A protein surface made largely of loops is awkward to grip, because its glycines, prolines and small side chains offer little to bury and leave polar backbone groups in need of partners. This site, on an acyltransferase from Actinomycetes, combined such loops with a few strand and helix positions and several acidic side chains. The binder was a nanobody, numbered here sequentially along its chain, as is the target. All structures and outcomes below came from a structural model, so they are plausible predictions that no experiment has checked.

Target sequence: MRLAQFIDLVDQDRYMAVVCRILSRAGVTVAGCPLWISPYVKWDIAYPGVITVGDRCVVSHDVVLLTHDFSLDRVAELKFGRSDREVVFRGPITIGDYAFIGQRAIVLPGVSIGPGSIVGAGSVVTRDVPAGILVAGNPARRISTTDEFWERRHERFVWQDRGTSRSSRGRYRLAQDGGDD

Starting nanobody: QVQLVESGGGLVQAGDSLRVSCAGSGFTFRIYIMGWFRQAPGKEREFVASISSSGSTDYADSVRGRFTISRDNAESMMYLQMNSLKPEDTAVYYCAAGGAGSSLRLPLSLIVYWGQGTQVTVSS

Folding the sequences together gives this model.
């Protein structure tokens, strides 16, 4: 992912092509064309095919996708004594088509993120997220459907041309003309 | 407003066929796993059939081979063709939308929207 960071500064379509190739070679199943995947996502790939990313999904900065859990090994040692063996849970993650995973969210092993769902920034997702549901919090819980969220909040959002930079470069240029679309 | 509206229920005789329909509105139909559930008087609601956005299907064993689920994403419609009906199929049939991951059995905890139901009565 480090090499892809330079490409992101120049051409986002080429960036996504490189990212998807790198993820596929790393064992991620890329099902279609993700809309955008941050170069700063932490990928915990326990085995090839353990993580699937869907078509037109977004995975934001600093998202952590976990597919191992060793936590019960400490409990096993308390219950059964010291051992040369350890306990672990390995579980797959699926990110559905059109899903949006907010910045700094953590997804636990075995979780499926339903198509068209939204994971709020900073959430810890411990259970499957149904299609078209907004979840947030730690642990993440249902807030609403995404349809209800659209009805409640869409007027706070603005329309812009696709491909407009999310970087500070875009911010620096807005001050020269008063148009907000 | 989100709506799932079933239609096509009625009274039929054992061995007959019946087709029930579900119309979705107010939401993005095509992203959901769609399904049929049924509930007989005094019994719990049970899974009947499901269909993914891409057309993959699953059926309860009690209806496999007799019932066919289908969907039309462009018209936001789902259908259940019920052949060789038995008195045991008598129930209120509910349209449902939900899902996560790859499981087509569509557990109740992953249902987001329910319809109001349509009665199917099969007389002997």
């Amino acid at each position: 992912m480090r090499l892809a960071q330079f490409i992101d500064l120049v051409d986002q379509d080429r960036y996504m092509a490189v990212v998807c190739r790198i993820l596929s070679r790393a064992g991620v199943t890329v099902a279609g064309c993700p809309l955008w995947i941050s170069p700063y996502v932490k990928w915990d790939i326990a085995y090839p095919g353990v993580i699937t990313v869907g078509d037109r999904c977004v995975v934001s900065h600093d998202v952590v996708l976990l597919t191992h859990d060793f936590s019960l090994d400490r409990v096993a040692e308390l219950k059964f004594g010291r051992s040369d063996r350890e306990v672990v849970f390995r579980g797959p993650i699926t990110i559905g088509d059109y899903a949006f995973i907010g910045q700094r969210a953590i997804v636990l092993p075995g979780v499926s993120i339903g198509p068209g769902s939204i994971v709020g920034a900073g959430s810890v997702v411990t259970r499957d997220v149904p299609a078209g549901i907004l979840v947030a919090g730690n642990p993440a819980r249902r807030i609403s459907t995404t349809d209800e969220f659209w009805e409640r909040r869409h007027e706070r959002f603005v329309w812009q041309d696709r491909g407009t930079s999310r970087s500070s470069r875009g911010r620096y240029r807005l001050a020269q003309d008063g148009g907000d679309d | 407003q989100v709506q799932l509206v079933e239609s096509g229920g009625g009274l039929v005789q054992a061995g007959d066929s019946l087709r029930v329909s579900c119309a979705g509105s107010g939401f993005t139909f095509r992203i959901y796993i769609m399904g049929w559930f049924r509930q007989a008087p005094g019994k719990e609601r049970e899974f009947v059939a499901s269909i993914s956005s891409s057309g993959s299907t699953d059926y309860a064993d009690s209806v496999r081979g007799r019932f066919t689920i289908s969907r039309d994403n462009a018209e936001s419609m789902m259908y259940l063709q019920m052949n060789s009906l038995k008195p045991e199929d008598t129930a209120v049939y509910y349209c449902a939308a939900g899902g996560a991951g790859s499981s087509l059995r569509l557990p109740l905890s992953l249902i987001v929207y329910w319809g109001q139901g349509t009665q199917v009565t099969v007389s002997s």

In round 1, Ile31Tyr in the binder's CDR1 gave a poorer predicted binder than the starting design. Ile31 had rested against the target's Pro115, whereas the tyrosine variant could not be placed reliably. A long ring with a polar tip may have been a bad match for that small nonpolar contact.

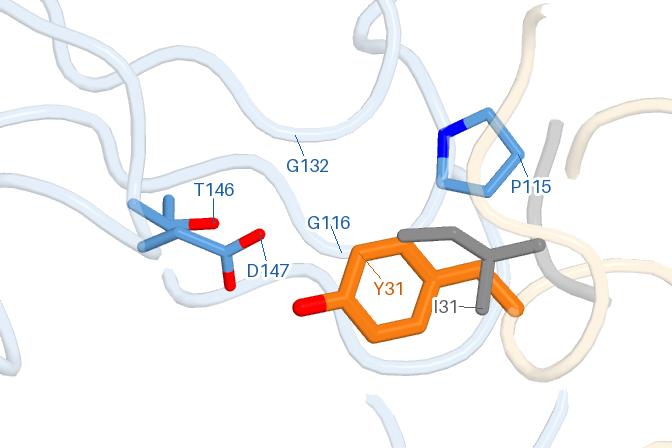
Ile31Tyr near the target's Pro115, Gly116 and Gly132, with the old side chain gray, the new one orange and target residues blue. Each close-up shows one of several predicted models, with close polar atoms joined by dashes; the text counts only contacts that most of the models share.

Round 2 tried Gly99Leu in CDR3, and it was predicted to bind worse. Gly99 had made a backbone-to-backbone hydrogen bond with the target's Ala131, and with leucine the binding position became uncertain. Such a bond brings two main chains close together, probably leaving little room for a side chain.

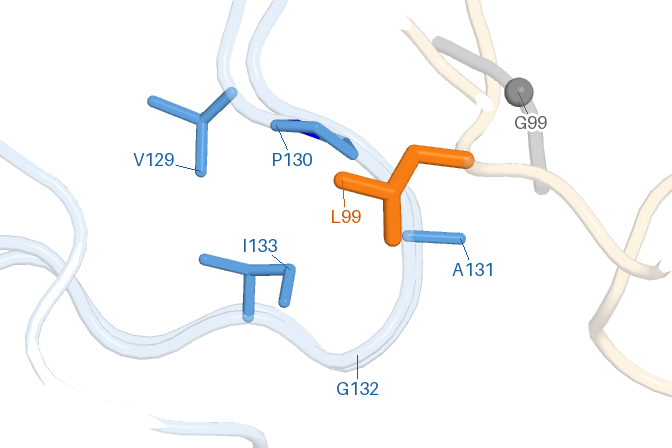
Gly99Leu laid onto the earlier pose, beside target residues Val129 to Ile133.

Tyr113Arg, in CDR3, came out behind in the prediction in round 3. The tyrosine had lain against the target's Thr145 and hydrogen-bonded to its Asp147. Arginine could in principle pair with that aspartate, but no dependable complex emerged, suggesting that a positive charge could not stand in for a rigid ring and its hydroxyl.

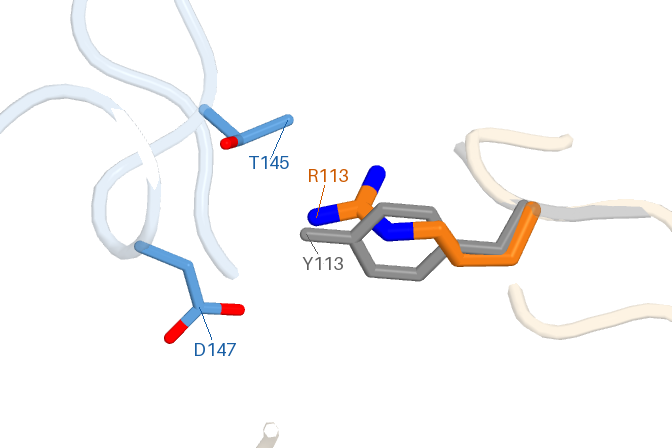
Tyr113Arg laid onto the earlier pose, with the target's Thr145 and Asp147.

The substitution in round 4 was Leu110Arg, also in CDR3, and it was a predicted loss. Leucine had made a nonpolar contact with the target's Pro130, while the arginine variant found no convincing placement. A flexible, charged chain presumably covered the proline ring less well.

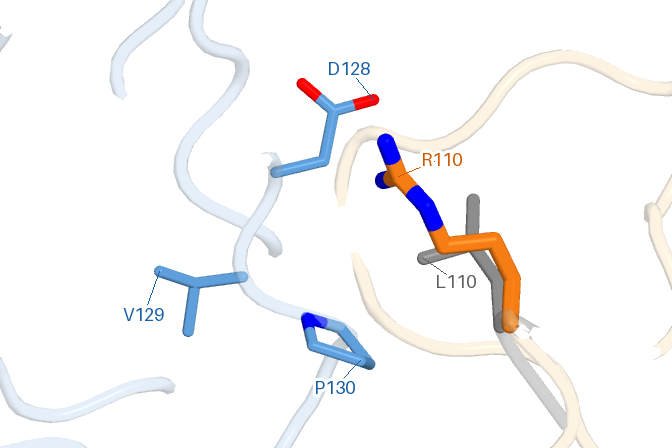
Leu110Arg laid onto the earlier pose, with the target's Asp128, Val129 and Pro130.

With Val112Ile in CDR3, the design in round 5 was expected to be a weaker binder. Valine had sat against the target's Ile133. Although isoleucine adds only one carbon, the model lost confidence in the complex, which hinted that extra nonpolar bulk was unwelcome here.

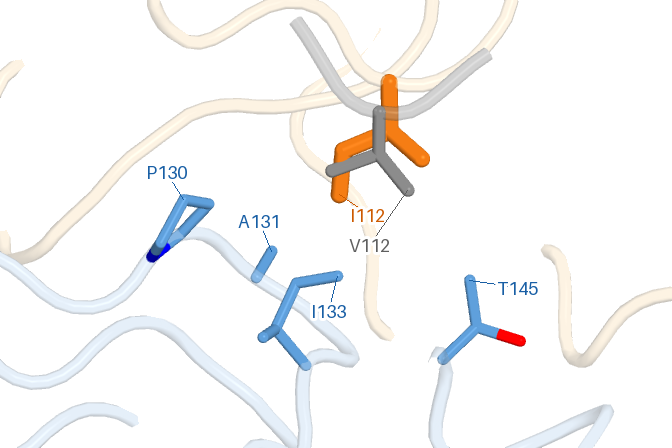
Val112Ile among the target's Pro130, Ala131, Ile133 and Thr145.

Round 6 made Leu110Val, a poorer predicted binder. No well-defined arrangement replaced the leucine's contact with the target's Pro130. Valine is nonpolar but shorter, so this result and the arginine one together suggested that the position needed both leucine's reach and its hydrophobic character.

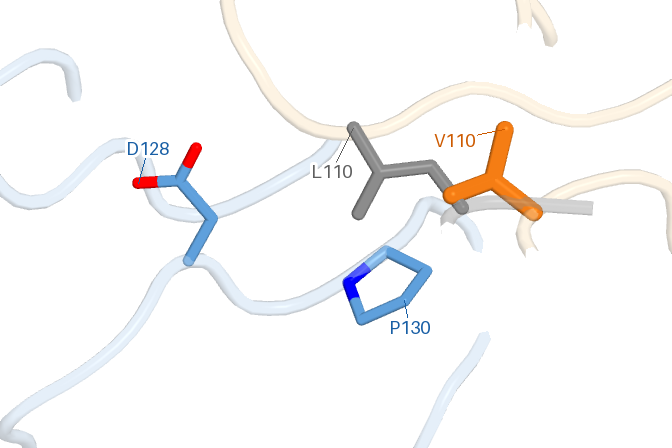
Leu110Val near the target's Asp128 and Pro130.

In round 7, Thr28His in CDR1 was predicted to bind worse. Thr28 had only grazed the target's Asp147, yet the histidine variant did not dock reliably. So faint a contact did not explain the result.

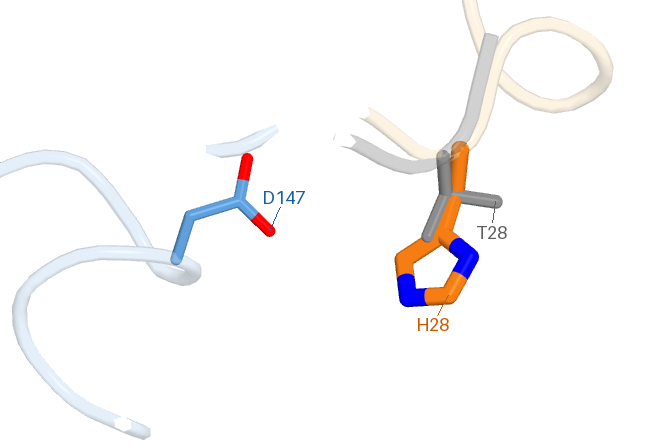
Thr28His beside the target's Asp147.

Round 8 tried Arg30Trp in CDR1, which came out ahead in the prediction. Arginine had merely brushed the target's Tyr98, whereas tryptophan settled against it. The broad, rigid indole likely gave that aromatic side chain a better surface to lie on. This design became the running best.

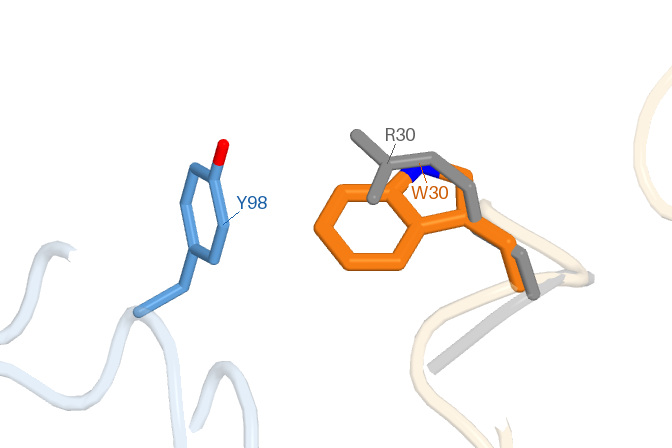
Arg30Trp beside the target's Tyr98.

Round 9 combined Phe27Val in CDR1, Ser53Arg in CDR2 and Val112Thr in CDR3, for a large predicted gain. Phe27 had been in marginal contact with the target's Asp147, and valine kept no lasting contact. Ser53 had lacked a steady partner, but arginine formed a salt bridge with the target's Asp97.

The binder's Thr112 retained valine's contact with the target's Ile133 and added a hydrogen bond to the backbone of its Ala131, while the binder's Tyr32 gained a contact with the target's Gly132. Both new polar interactions were plausible contributors, but this round could not divide the credit. All three substitutions joined Trp30 in the running best.

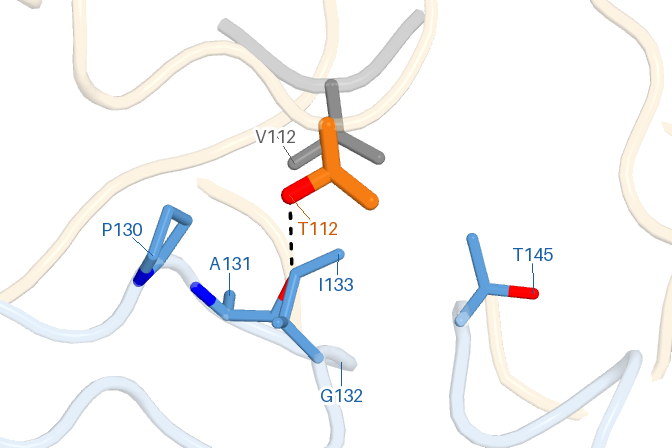
Val112Thr among the target's Pro130, Ala131, Gly132, Ile133 and Thr145.

Gly98Ser, in CDR3, was predicted to bind far worse in round 10. The binder's Gly98 had been only lightly in touch with the target's Ala131, and the serine variant had no trustworthy placement. Even a small side chain may have crowded the approach or altered the loop next to the binder's Gly99.

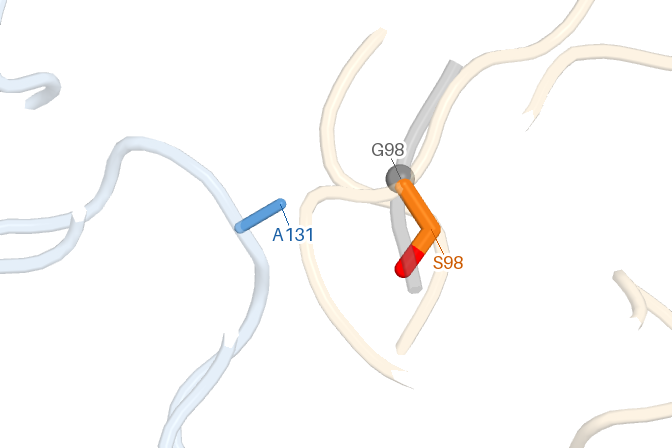
Gly98Ser laid onto the earlier pose, near the target's Ala131.

In round 11, Thr28His, Trp30Ile and Thr112Trp together made a much poorer predicted binder. The original residues had respectively skimmed the target's Asp147, leaned on its Tyr98, and engaged its Ala131 and Ile133. With all three replaced, the model could not settle on a complex. No single substitution could be blamed, although histidine had already been a predicted loss by itself.

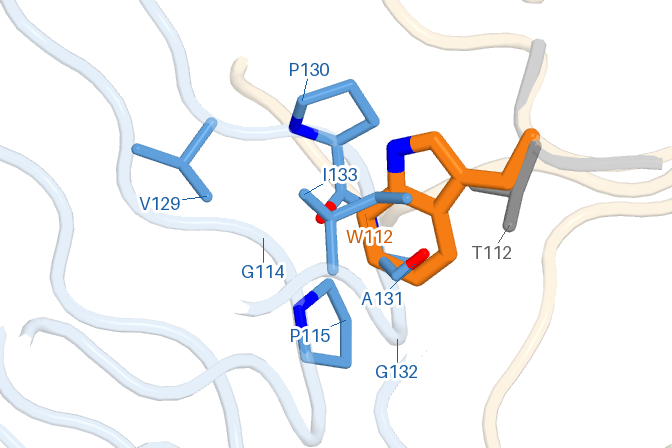
Thr112Trp laid onto the earlier pose, with the target's Gly114, Pro115 and Val129 to Ile133.

Round 12 made Thr112Val, and the design was expected to be a much weaker binder. Valine touched the target's Pro130 and Ile133 but could not hydrogen-bond to its Ala131 backbone. The binder's Ile31 and Ala100 also lost their respective contacts with the target's Pro115 and Ser112, although its Arg53 nestled against the target's Asp97.

Threonine and valine are nearly the same shape, so the comparison pointed to the hydroxyl, which probably helped seat the whole loop. It isolated the value of Thr112 in this design, leaving the separate contributions of the binder's Val27 and Arg53 unknown.

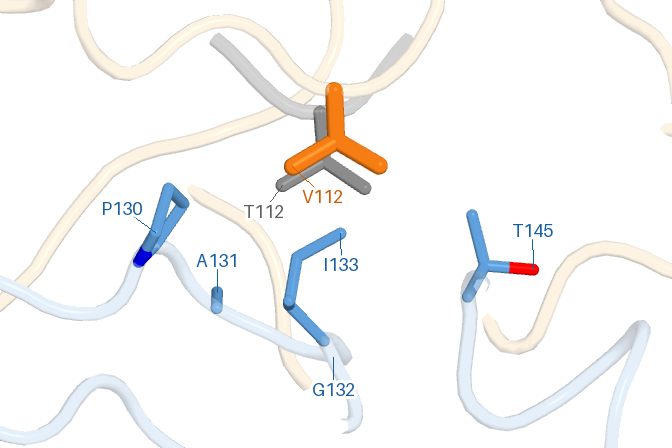
Thr112Val among the target's Pro130, Ala131, Gly132, Ile133 and Thr145.

With Ala100Tyr in CDR3, round 13 came out behind in the prediction. Alanine had rested on the target's Ser112. Tyrosine kept that contact and also reached the target's Asp128, lying against it and forming a hydrogen bond, but the binder's Ile31 lost touch with the target's Pro115. The large ring may have made its new contacts at the expense of the surrounding fit.

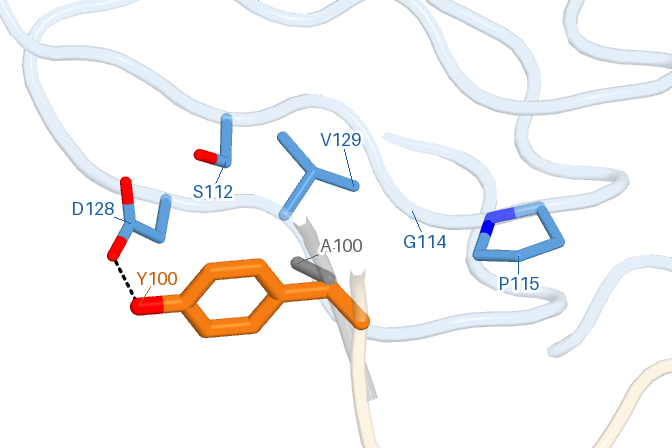
Ala100Tyr near the target's Ser112, Pro115 and Asp128.

Round 14 tried Ala100Gly, which was predicted to bind better. The methyl group's contact with the target's Ser112 gave way to a hydrogen bond from the binder's backbone to that serine. Removing the side chain probably let the main chain approach or turn more freely, consistent with tyrosine's poorer showing. Gly100 was carried into the running best.

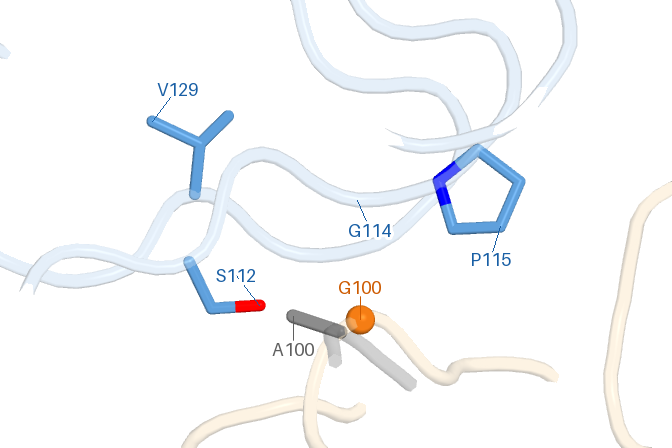
Ala100Gly near the target's Ser112, Gly114, Pro115 and Val129.

In round 15, Gly101Gln in CDR3 left predicted binding about the same. Glycine had scarcely met the target's Ser112. Glutamine lay against the target's Thr94 and Gly96 and hydrogen-bonded to both the backbone and side chain of its Asp97. However, the binder's Ile31 lost contact with the target's Tyr98 and Pro115, and Gly100 lost its bond to the target's Ser112. The gains and losses appeared to cancel, and the running best kept Gly101.

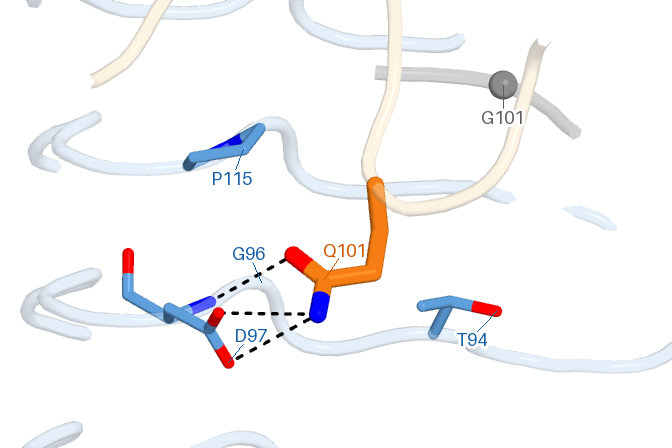
Gly101Gln with the old binder laid onto the new pose, near the target's Thr94, Gly96, Asp97 and Pro115.

Tyr113Phe, in CDR3, was a predicted loss in round 16. In the running best, the tyrosine both lay against the target's Thr145 and hydrogen-bonded to it. Phenylalanine preserved the ring contact but lost the bond. Together with the arginine result, this suggested that the position made use of both the ring and the hydroxyl.

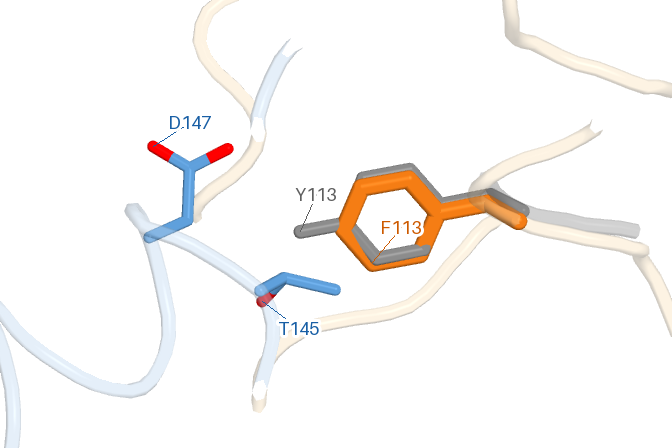
Tyr113Phe beside the target's Thr145 and Asp147.

The best design overall was that of round 14, carrying Phe27Val, Arg30Trp, Ser53Arg, Ala100Gly and Val112Thr. It was expected to be a far stronger binder than the start, and its interface was modelled with confidence.

Final nanobody: QVQLVESGGGLVQAGDSLRVSCAGSGVTFWIYIMGWFRQAPGKEREFVASISRSGSTDYADSVRGRFTISRDNAESMMYLQMNSLKPEDTAVYYCAAGGGGSSLRLPLSLITYWGQGTQVTVSS

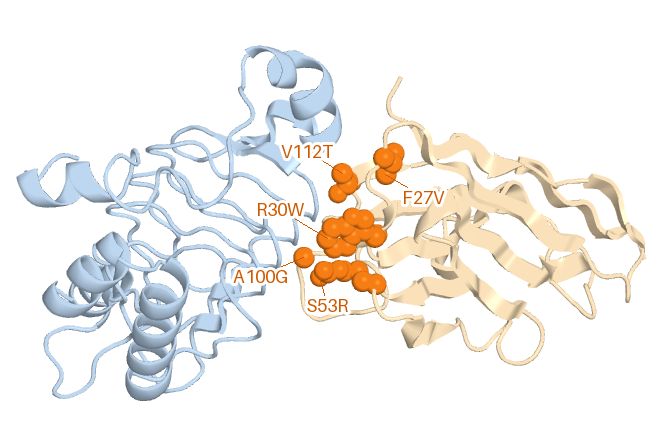
The whole final complex, with the target pale blue, the binder pale orange and side chains that differ from the start shown as orange spheres.

The predictions favored a CDR3 that met the target's loops closely, with small residues and well-placed hydrogen bonds. The clearest preference was for threonine at binder position 112, bonding to the target's Ala131 backbone while touching its Ile133 and Thr145. Glycine was preferred at binder positions 98, 99 and 100, with the latter two using their backbones to bond to the target's Ala131 and Ser112. Tyrosine at 113 supplied a ring and a hydroxyl for the target's Thr145.

Around these, the predictions favored fitted nonpolar contacts: the binder's Leu110 on the target's Pro130, Ile31 on its Tyr98 and Pro115, and Trp30 on its Tyr98. The binder's Thr28 ended up hydrogen-bonded to the target's Asp147, and Arg53 paired with its Asp97, though that salt bridge was never tested alone. The binder's Tyr32, against the target's Ala131 and Gly132, and framework Val2, against its Asp147, Glu148 and Glu151, were never varied.

The changes to avoid, by these predictions, were added bulk at binder positions 28, 31 and 98 to 100, loss of the hydroxyl at 112 or 113, a shorter side chain at 110, and arginine at 110 or 113. New contacts at 100 and 101 brought no predicted benefit when they came at the cost of existing ones.